Q: The target is a bacterial DUF4160 domain-containing protein: MPTVLRVGPYRFFFYAGDYDEPPHIHVERESRTAKLWHDPVRLERSGGFSRAETQKIGRLVEQHKASLLRSWDEFFND

The starting binder is an antibody Fv: VH: EVQLVESGGGLVQPGGSLRLSCAASGFTISDYLIHWVRKAPGKGLEWVARINPRFGVKRYADSVKGRFTISADTSKNTAYLQMNSLRAEDTAVYYCSRFDPDYYIGLDYWGQGTLVTVSS VL: DIQMTQSPSSLSASVGDRVTITCRASQDIDDEFAWYQEKPGKAPKLLIYSASSLYSGVPSRFSGSRSGTDFTLTISSLQPEDFATYYCQQMYSKLWTFGQGTKVEIK

Predicted starting complex, target first:
């Protein structure tokens, strides 16, 4: 599961086997995880993050959307 | 309680057809990938097919591509495997299983299996 | 297609033995890898996911590790209920594949 981006305590990554789904990003901090879509940016699943933290993560994904989508396209559509 | 129950196995002649069902309870199949895996007598596990019911994506092993069709009916919370042009080497116990695409844990729940026998 | 090559194909061991089973992937698959246990007449059970993470309810005598494309399942002290066939699996490509299996028998 390659790391795409690190921002503060957050690691943003893909699973290489994510062929079956629209562009998304997994986010982890220690034992906490989340999955978010890009179009539009919205939370799919959270494991251990509070609502406030998932809102912060959503803003980070929005801020970095172009870079995250570029990494996705390079990995899955090259 | 998470359960998957396979049905529809039986004895069929080579070249025949059979439809397997995978009835799910305790979870919604559109939140998961549903897989078929088989075990032939004296052989190991072989991945056969998967469906993502939410996005409609289907994948097949080369050994069954063009002969088998996976599908899902989300209103019945059930996946299906249509098996056509059956061969002796398709004889196996067929399992359905689920995979969580959000957490990537693996095939965590399996049904009991249904036996398909392809024989003259 | 990604080939998963298990070794050995079978082994005999005594209760209390340390058992090691290996699986080699034909290419890099990162950690997108799992181990399963299968007993006659029963559905397979997930043991290890993400190469080294213990699935809920699996005894701590089971562990997994990865070195490059080589994956190892270890049973630190074999118990009578551990006689089974063990399968590795990759979840990295579009077409998922299992190893051929390793049968663990009692001496």
């Amino acid at each position: 599961m390659p790391t795409v981006l690190r921002v503060g305590p957050y690691r943003f990554f893909f699973y290489a086997g994510d062929y079956d789904e629209p562009p998304h990003i997994h986010v982890e901090r220690e034992s906490r995880t989340a999955k978010l879509w890009h179009d539009p940016v919205r939370l799919e699943r959270s494991g251990g993050f509070s609502r406030a933290e998932t809102q912060k993560i959503g803003r980070l994904v929005e801020q970095h959307k172009a870079s995250l989508l570029r990494s996705w396209d390079e990995f899955f559509n090259d | 309680e998470v359960q998957l129950v396979e049905s529809g196995g039986g004895l069929v002649q080579p070249g025949g057809s059979l439809r397997l069902s995978c009835a799910a309870s305790g979870f919604t199949i559109s939140d998961y990938l549903i897989h078929w895996v088989r075990k032939a007598p004296g052989k190991g596990l072989e991945w056969v097919a998967r469906i993502n019911p939410r996005f409609g994506v289907k994948r097949y092993a080369d050994s069954v591509k063009g002969r088998f069709t996976i599908s899902a009916d989300t209103s019945k919370n059930t996946a299906y495997l249509q098996m056509n042009s059956l061969r002796a080497e398709d004889t196996a116990v067929y399992y359905c299983s689920r995979f969580d695409p959000d957490y990537y844990i693996g095939l965590d729940y399996w049904g009991q299996g249904t036996l398909v026998t392809v024989s003259s | 297609d990604i080939q998963m090559t298990q070794s050995p194909s079978s082994l005999s061991a005594s209760v209390g033995d340390r058992v090691t089973i290996t699986c080699r992937a034909s290419q890099d698959i990162d950690d997108e890898f799992a181990w399963y246990q299968e007993k006659p007449g029963k559905a397979p059970k997930l043991l290890i996911y993400s190469a080294s993470s213990l699935y809920s309810g699996v005894p701590s005598r089971f562990s997994g590790s990865r070195s490059g494309t080589d994956f190892t399942l270890t049973i630190s002290s074999l118990q009578p209920e551990d006689f089974a066939t063990y399968y590795c699996q990759q979840m990295y490509s579009k077409l998922w594949t299992f190893g051929q299996g390793t049968k663990v028998e009692i001496k």

A: Every structure and effect described here is computed by a predictive model, and none is measured.

Q: Numbering sequentially along each chain, round one makes the light-chain mutations D30T and Y92V. Asp30 lies against the target's Met1 and hydrogen-bonds to its backbone, while Tyr92 rests on Ala16. Is the result a weaker binder?

A: Not weaker; stronger, in fact, by prediction. This becomes the reference, the design that new mutations are made on and compared with. Thr30 keeps the hydrogen bond and Val92 still meets Ala16, so smaller or uncharged side chains seem sufficient here. Heavy-chain Tyr104 also gains contact with the target's Asp18, though neither mutation can be credited alone.

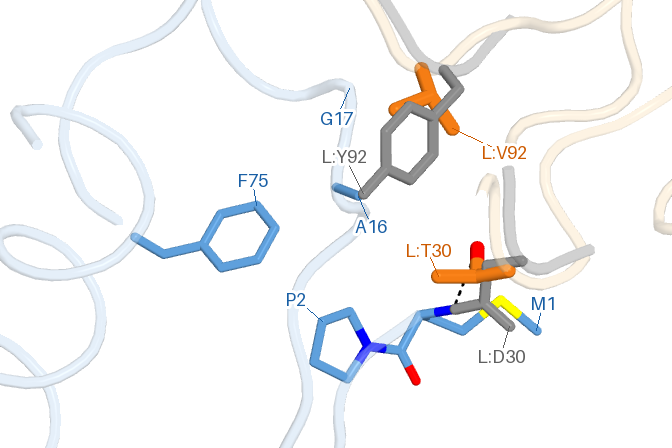
Light-chain D30T and Y92V near the target's Met1, Ala16 and Gly17, with old side chains gray, new ones orange and target residues blue. In every panel, a dashed line is a polar contact in that particular model; the text goes by what most predictions agree on, which may be fewer bonds.

Q: Heavy-chain Tyr104, in CDR-H3, lies against the target's Tyr15, Gly17 and Asp18, hydrogen-bonding to the last two. Is Y104Q a help, a hindrance or neither?

A: Neither, really, in the model, so the reference stays. Glutamine keeps the Tyr15 contact and a hydrogen bond to Asp18, which may be the parts that matter most.

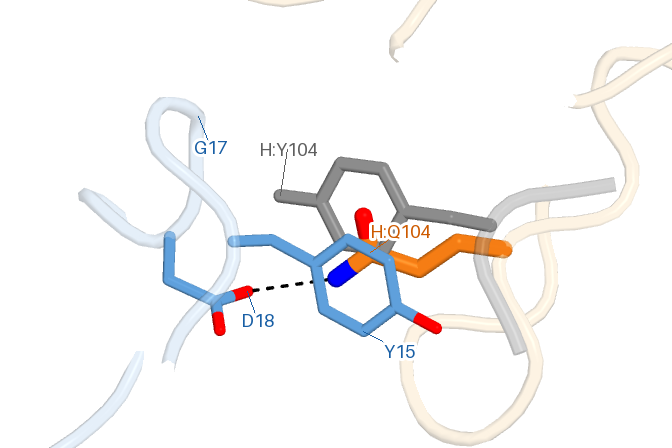
Heavy-chain Y104Q with the target's Tyr15, Gly17 and Asp18.

Q: Heavy-chain Arg54, in CDR-H2, forms a salt bridge with the target's Glu44 but also sits near Arg42. How does R54E affect the bound state?

A: It is predicted to be destabilised. Glu54 finds no lasting partner, not even Arg42. The likely cost is the salt bridge, with a negative charge now placed near Glu44.

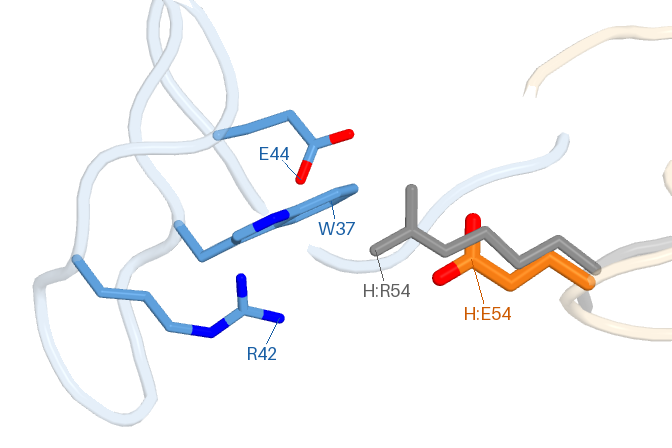
Heavy-chain R54E with the target's Trp37, Arg42 and Glu44.

Q: Heavy-chain Phe55 nestles against the target's Glu21, Pro22 and Trp37, and heavy-chain Pro101 touches Glu21. Do F55Y and P101R together weaken binding?

A: Yes, the prediction is a much weaker binder. Tyr55 retains only Pro22. Arg101 forms a salt bridge with Glu21 but comes close to the target's Lys35, so lost packing and charge repulsion could both contribute.

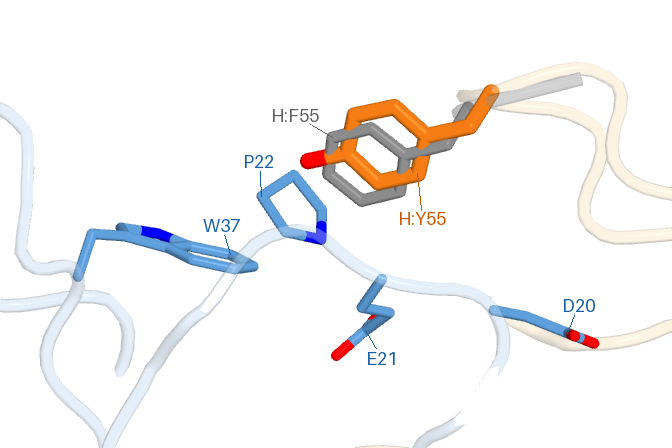
Heavy-chain F55Y with the target's Glu21, Pro22 and Trp37.

Q: What is the verdict on heavy-chain P101K and Y103K with light-chain V92Y? In the reference, these positions touch the target's Glu21, Arg45 and Ala16, respectively.

A: A hindrance, the model says. Lys101, like arginine, pairs with Glu21 at the price of approaching Lys35. Lys103 leaves Arg45 and only grazes Tyr15. Tyr92 keeps Ala16 and adds a backbone hydrogen bond with Gly17. The two lysines may suit this positive patch poorly, but the three effects cannot be separated.

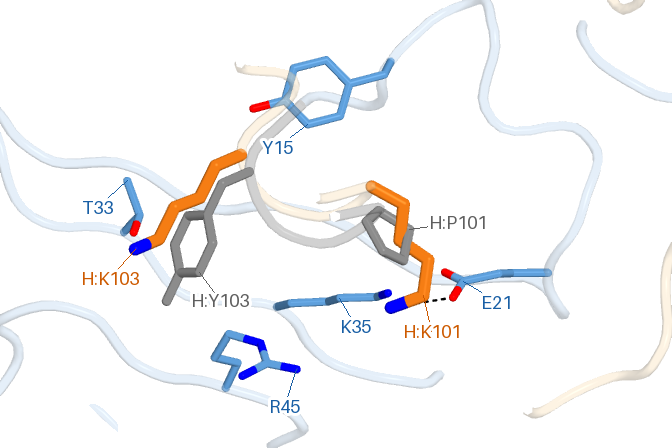
Heavy-chain P101K and Y103K with the target's Tyr15, Glu21, Lys35 and Arg45.

Q: Heavy-chain F55L replaces the ring against Glu21, Pro22 and Trp37, and light-chain K94Y replaces a lysine lying along the target's Tyr19. What happens to the bound state?

A: It is destabilised in the prediction. Leu55 reaches only Glu21, and Tyr94 hardly meets Tyr19. Both sites lose packing, so either could be responsible.

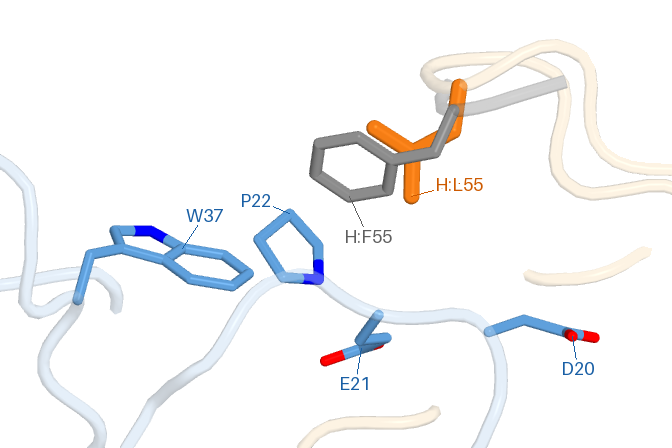
Heavy-chain F55L with the target's Glu21, Pro22 and Trp37.

Q: Heavy-chain Arg50 makes a salt bridge with the target's Asp20. Heavy-chain Asp102 pairs with Lys35 and Arg45, though close to Glu21 and Glu44. Do R50A and D102W make a weaker binder?

A: Yes, a weaker one is predicted. Ala50 has no stable contact, while Trp102 spreads over Thr33, Ala34, Lys35, Arg45 and Ser46. That broad contact apparently fails to repay the salt bridges lost at both positions, although tryptophan alone is untested.

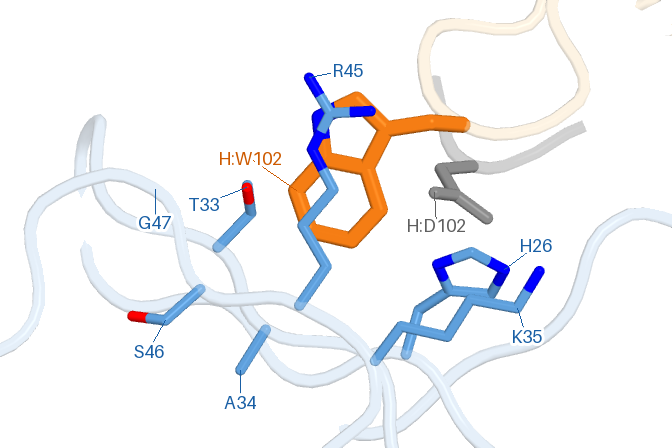
Heavy-chain D102W with the target's Thr33, Ala34, Lys35, Arg45 and Ser46.

Q: Does heavy-chain Y104A help or hinder, given the tyrosine's contacts with Tyr15, Gly17 and Asp18?

A: It is predicted to hinder. Alanine still touches Tyr15 but makes no hydrogen bonds. Since glutamine is tolerated, the position probably needs a polar group that reaches Asp18 more than it needs a ring.

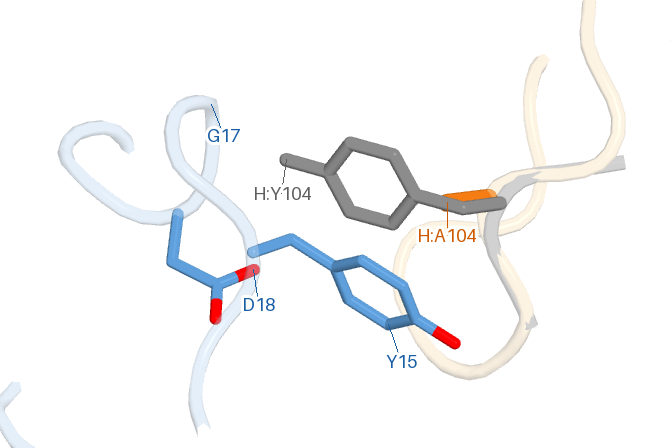
Heavy-chain Y104A with the target's Tyr15, Gly17 and Asp18.

Q: How does heavy-chain F55K, at the site facing Glu21, Pro22 and Trp37, affect the bound state?

A: The modelled bound state is greatly destabilised. Lysine touches only Pro22 and forms no salt bridge with Glu21. Heavy-chain Tyr103 gains hydrogen bonds elsewhere, yet the result suggests that a flexible, charged chain cannot replace a flat ring against proline and tryptophan.

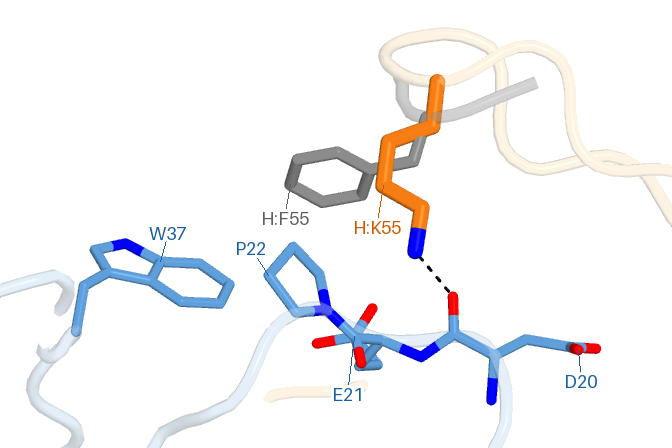
Heavy-chain F55K with the target's Glu21, Pro22 and Trp37.

Q: The next round combines heavy-chain F55Y, at that same site, with Y104Q, where tyrosine meets Tyr15, Gly17 and Asp18. Is binding weaker?

A: Yes, far weaker by prediction. Gln104 behaves as before, while Tyr55 touches Glu21 and Pro22 but again misses Trp37. Y104Q alone is neutral, which points to F55Y. Perhaps the added hydroxyl keeps the ring from settling against Trp37.

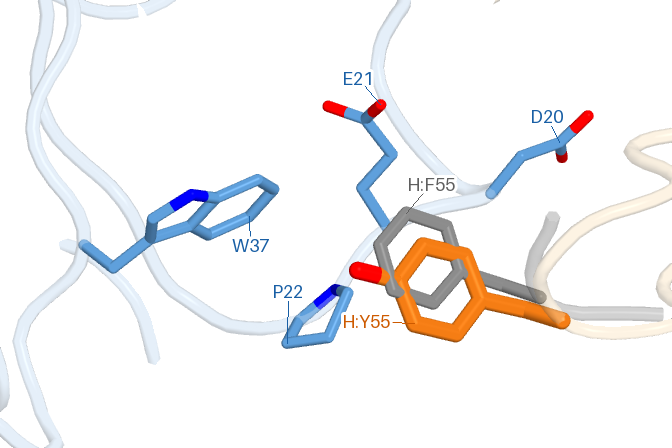
Heavy-chain F55Y with the target's Glu21, Pro22 and Trp37.

Q: And the verdict on heavy-chain F55W, in place of phenylalanine against Glu21, Pro22 and Trp37?

A: Neither help nor hindrance is predicted, and the reference stands. Tryptophan keeps all three contacts. Tyrosine, leucine and lysine each lose Trp37, so reaching it seems to be what distinguishes a tolerated side chain.

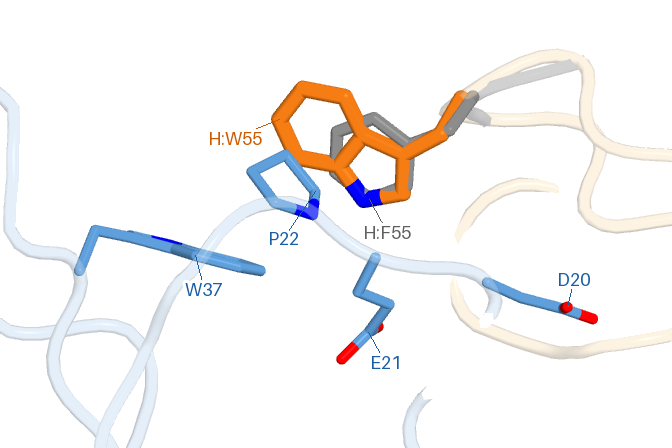
Heavy-chain F55W with the target's Glu21, Pro22 and Trp37.

Q: Now heavy-chain L33Y and D102Y join F55W. Leu33 only brushes the target's Asp20, Asp102 pairs with Lys35 and Arg45, and Phe55 has its usual partners. What is the impact on the bound state?

A: It is predicted to be stabilised, and this is the new reference. Tyr33 rests against Asp20, and Trp55 keeps Glu21, Pro22 and Trp37. Tyr102 covers the target's strand from Thr33 to Lys35, plus Arg45, and hydrogen-bonds to Thr33 and the Gly47 backbone. It gives up salt bridges but also removes a negative charge near Glu21 and Glu44. With F55W neutral alone, the gain probably comes from one or both tyrosines.

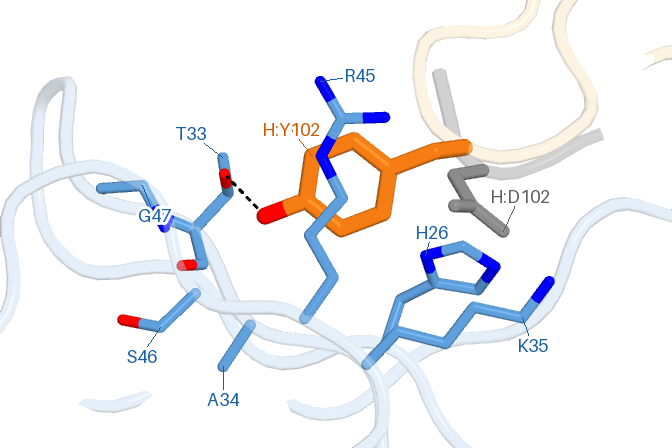
Heavy-chain D102Y with the target's Thr33, Ala34, Lys35, Arg45 and Gly47.

Q: Do heavy-chain W55L and Y104L with light-chain V92Y weaken binding? Trp55 meets Glu21, Pro22 and Trp37; Tyr104 now touches Tyr15 and Asp18 and bonds to the Gly17 backbone; Val92 meets Ala16.

A: Yes, predicted binding is far weaker. The model cannot place the binder reliably, so there are no new contacts to interpret. Losing both the ring at 55 and the polar group at 104 would fit earlier rounds, but that is inference.

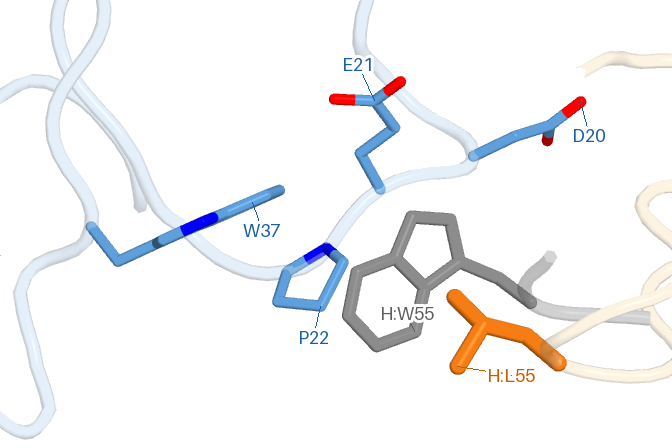
Heavy-chain W55L with the target's Glu21, Pro22 and Trp37.

Q: Heavy-chain R50K, R54S and Y102I alter the salt bridges to Asp20 and Glu44 and the ring bonded to Thr33 and Gly47. Help or hindrance?

A: A predicted hindrance. Lys50 only skims Tyr19 and Asp20, so keeping the charge does not keep the salt bridge here. Ser54 has no consistent partner, and Ile102 touches Lys35 and Arg45 without hydrogen bonds. Any of these losses could matter.

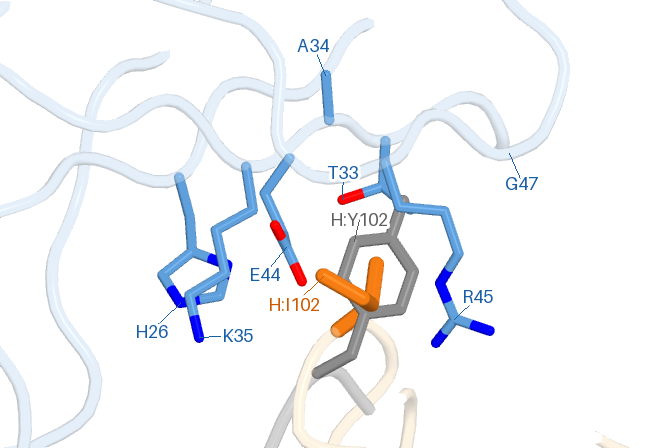
Heavy-chain Y102I with the target's Thr33, Lys35, Arg45 and Gly47.

Q: Heavy-chain Arg54 pairs with Glu44, and light-chain Thr30 bonds to the Met1 backbone. How do R54Q and T30D affect the bound state?

A: The model has it destabilised. Asp30 keeps the hydrogen bond, whereas Gln54 scarcely reaches Glu44. The missing salt bridge is the likelier cause, in line with R54E, though T30D may contribute.

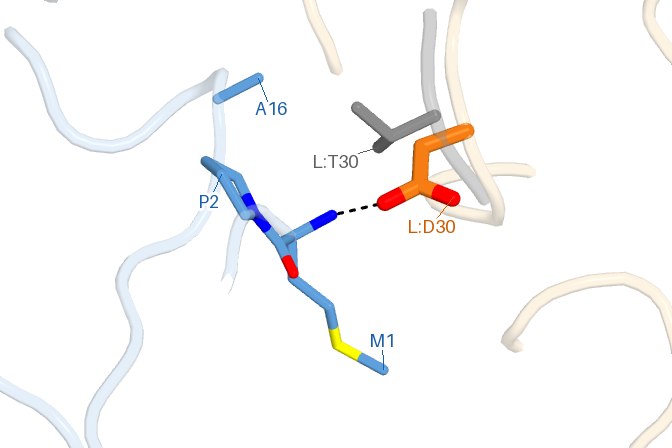
Light-chain T30D with the target's Met1, Pro2 and Ala16.

Q: Heavy-chain Asp100 marginally contacts Arg45, and heavy-chain Tyr103 leans on it. Light-chain Glu32 lies against Tyr15 and Ala16 and bonds to the backbone of Met1, Ala16 and Gly17. Do D100M, Y103Q and E32D give a weaker binder?

A: Yes, a far weaker one by prediction. No dependable bound arrangement emerges, so contacts cannot explain the drop or assign it to one mutation.

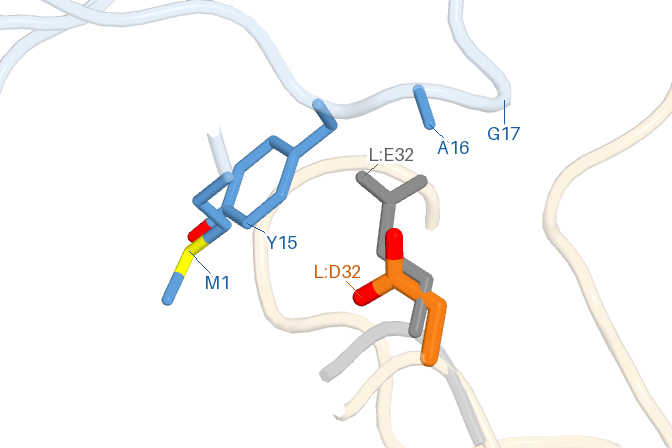
Light-chain E32D with the target's Met1, Tyr15, Ala16 and Gly17.

Q: What is the verdict on light-chain E32D, replacing that backbone-binding glutamate, with heavy-chain V57F, where valine touches the target's Asp20?

A: A hindrance, as modelled. Phe57 keeps Asp20 and adds Glu21, but Asp32 retains only the hydrogen bond to Ala16. Aspartate is one carbon shorter and probably lacks the reach, although the bulkier Phe57 is not ruled out.

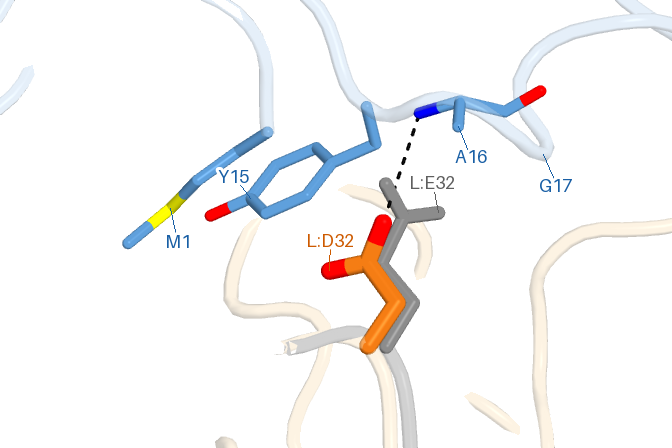
Light-chain E32D with the target's Met1, Tyr15, Ala16 and Gly17.

Q: Heavy-chain Tyr104 touches Tyr15 and Asp18 and bonds to the Gly17 backbone. What does Y104H do to the bound state?

A: It is predicted to be stabilised, making this the reference. His104 keeps Tyr15 and hydrogen-bonds to Asp18, which tyrosine no longer does in the preceding reference. A compact ring bearing a donor may suit both partners. Glutamine makes the same contacts without a gain in an earlier design, so contacts explain this only partly.

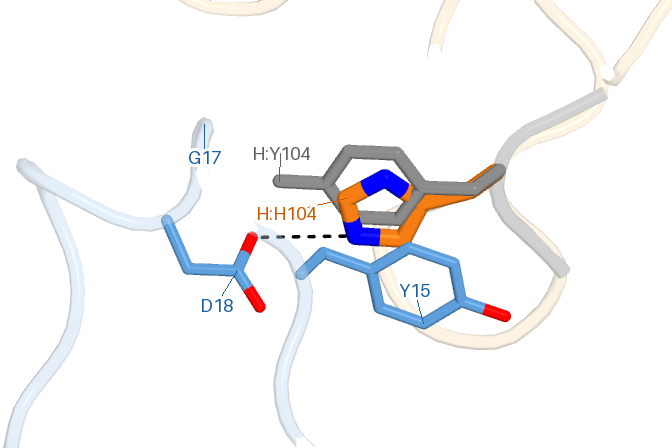
Heavy-chain Y104H with the target's Tyr15, Gly17 and Asp18.

Q: Which design is best overall?

A: That one, with a confidently modelled interface and far better predicted binding than the start. It carries heavy-chain L33Y, F55W, D102Y and Y104H, and light-chain D30T and Y92V.

Its sequence is: VH: EVQLVESGGGLVQPGGSLRLSCAASGFTISDYYIHWVRKAPGKGLEWVARINPRWGVKRYADSVKGRFTISADTSKNTAYLQMNSLRAEDTAVYYCSRFDPYYHIGLDYWGQGTLVTVSS VL: DIQMTQSPSSLSASVGDRVTITCRASQDITDEFAWYQEKPGKAPKLLIYSASSLYSGVPSRFSGSRSGTDFTLTISSLQPEDFATYYCQQMVSKLWTFGQGTKVEIK

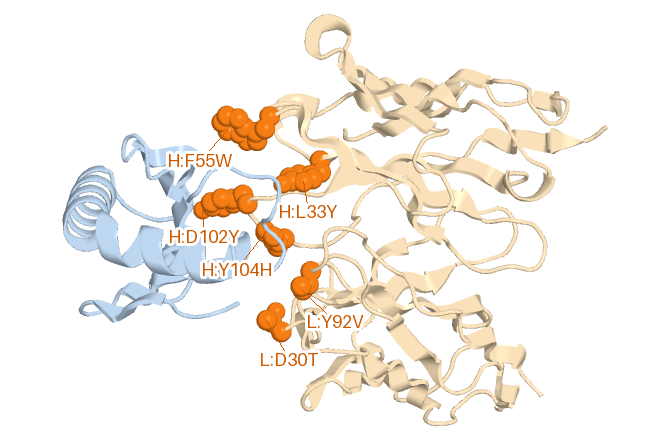
The whole final complex, with the target pale blue, the binder pale orange and side chains that differ from the start as orange spheres.

Q: What does this target want from a binder?

A: On the heavy chain, the predictions most clearly favor phenylalanine or tryptophan at 55 against the target's Pro22 and Trp37, arginine at 54 for Glu44, and a hydrogen-bonding side chain at 104, preferably histidine, beside Tyr15 and Asp18. With less direct evidence, they favor tyrosine at 102 across the Thr33 strand, Asp100 and Tyr103 by Arg45, and Tyr33, Arg50 and Arg59 around Asp20.

On the light chain, they favor Glu32 reaching the backbone of Ala16 and Gly17, Thr30 by Met1, Val92 by Ala16 and Lys94 along Tyr19.

They disfavor tyrosine, leucine or lysine at heavy-chain 55, giving up the Glu44 salt bridge, and trimming 104 to alanine. Positive charge at heavy-chain 101 and a shorter side chain at light-chain 32 also look unfavorable, though both appear only alongside other mutations.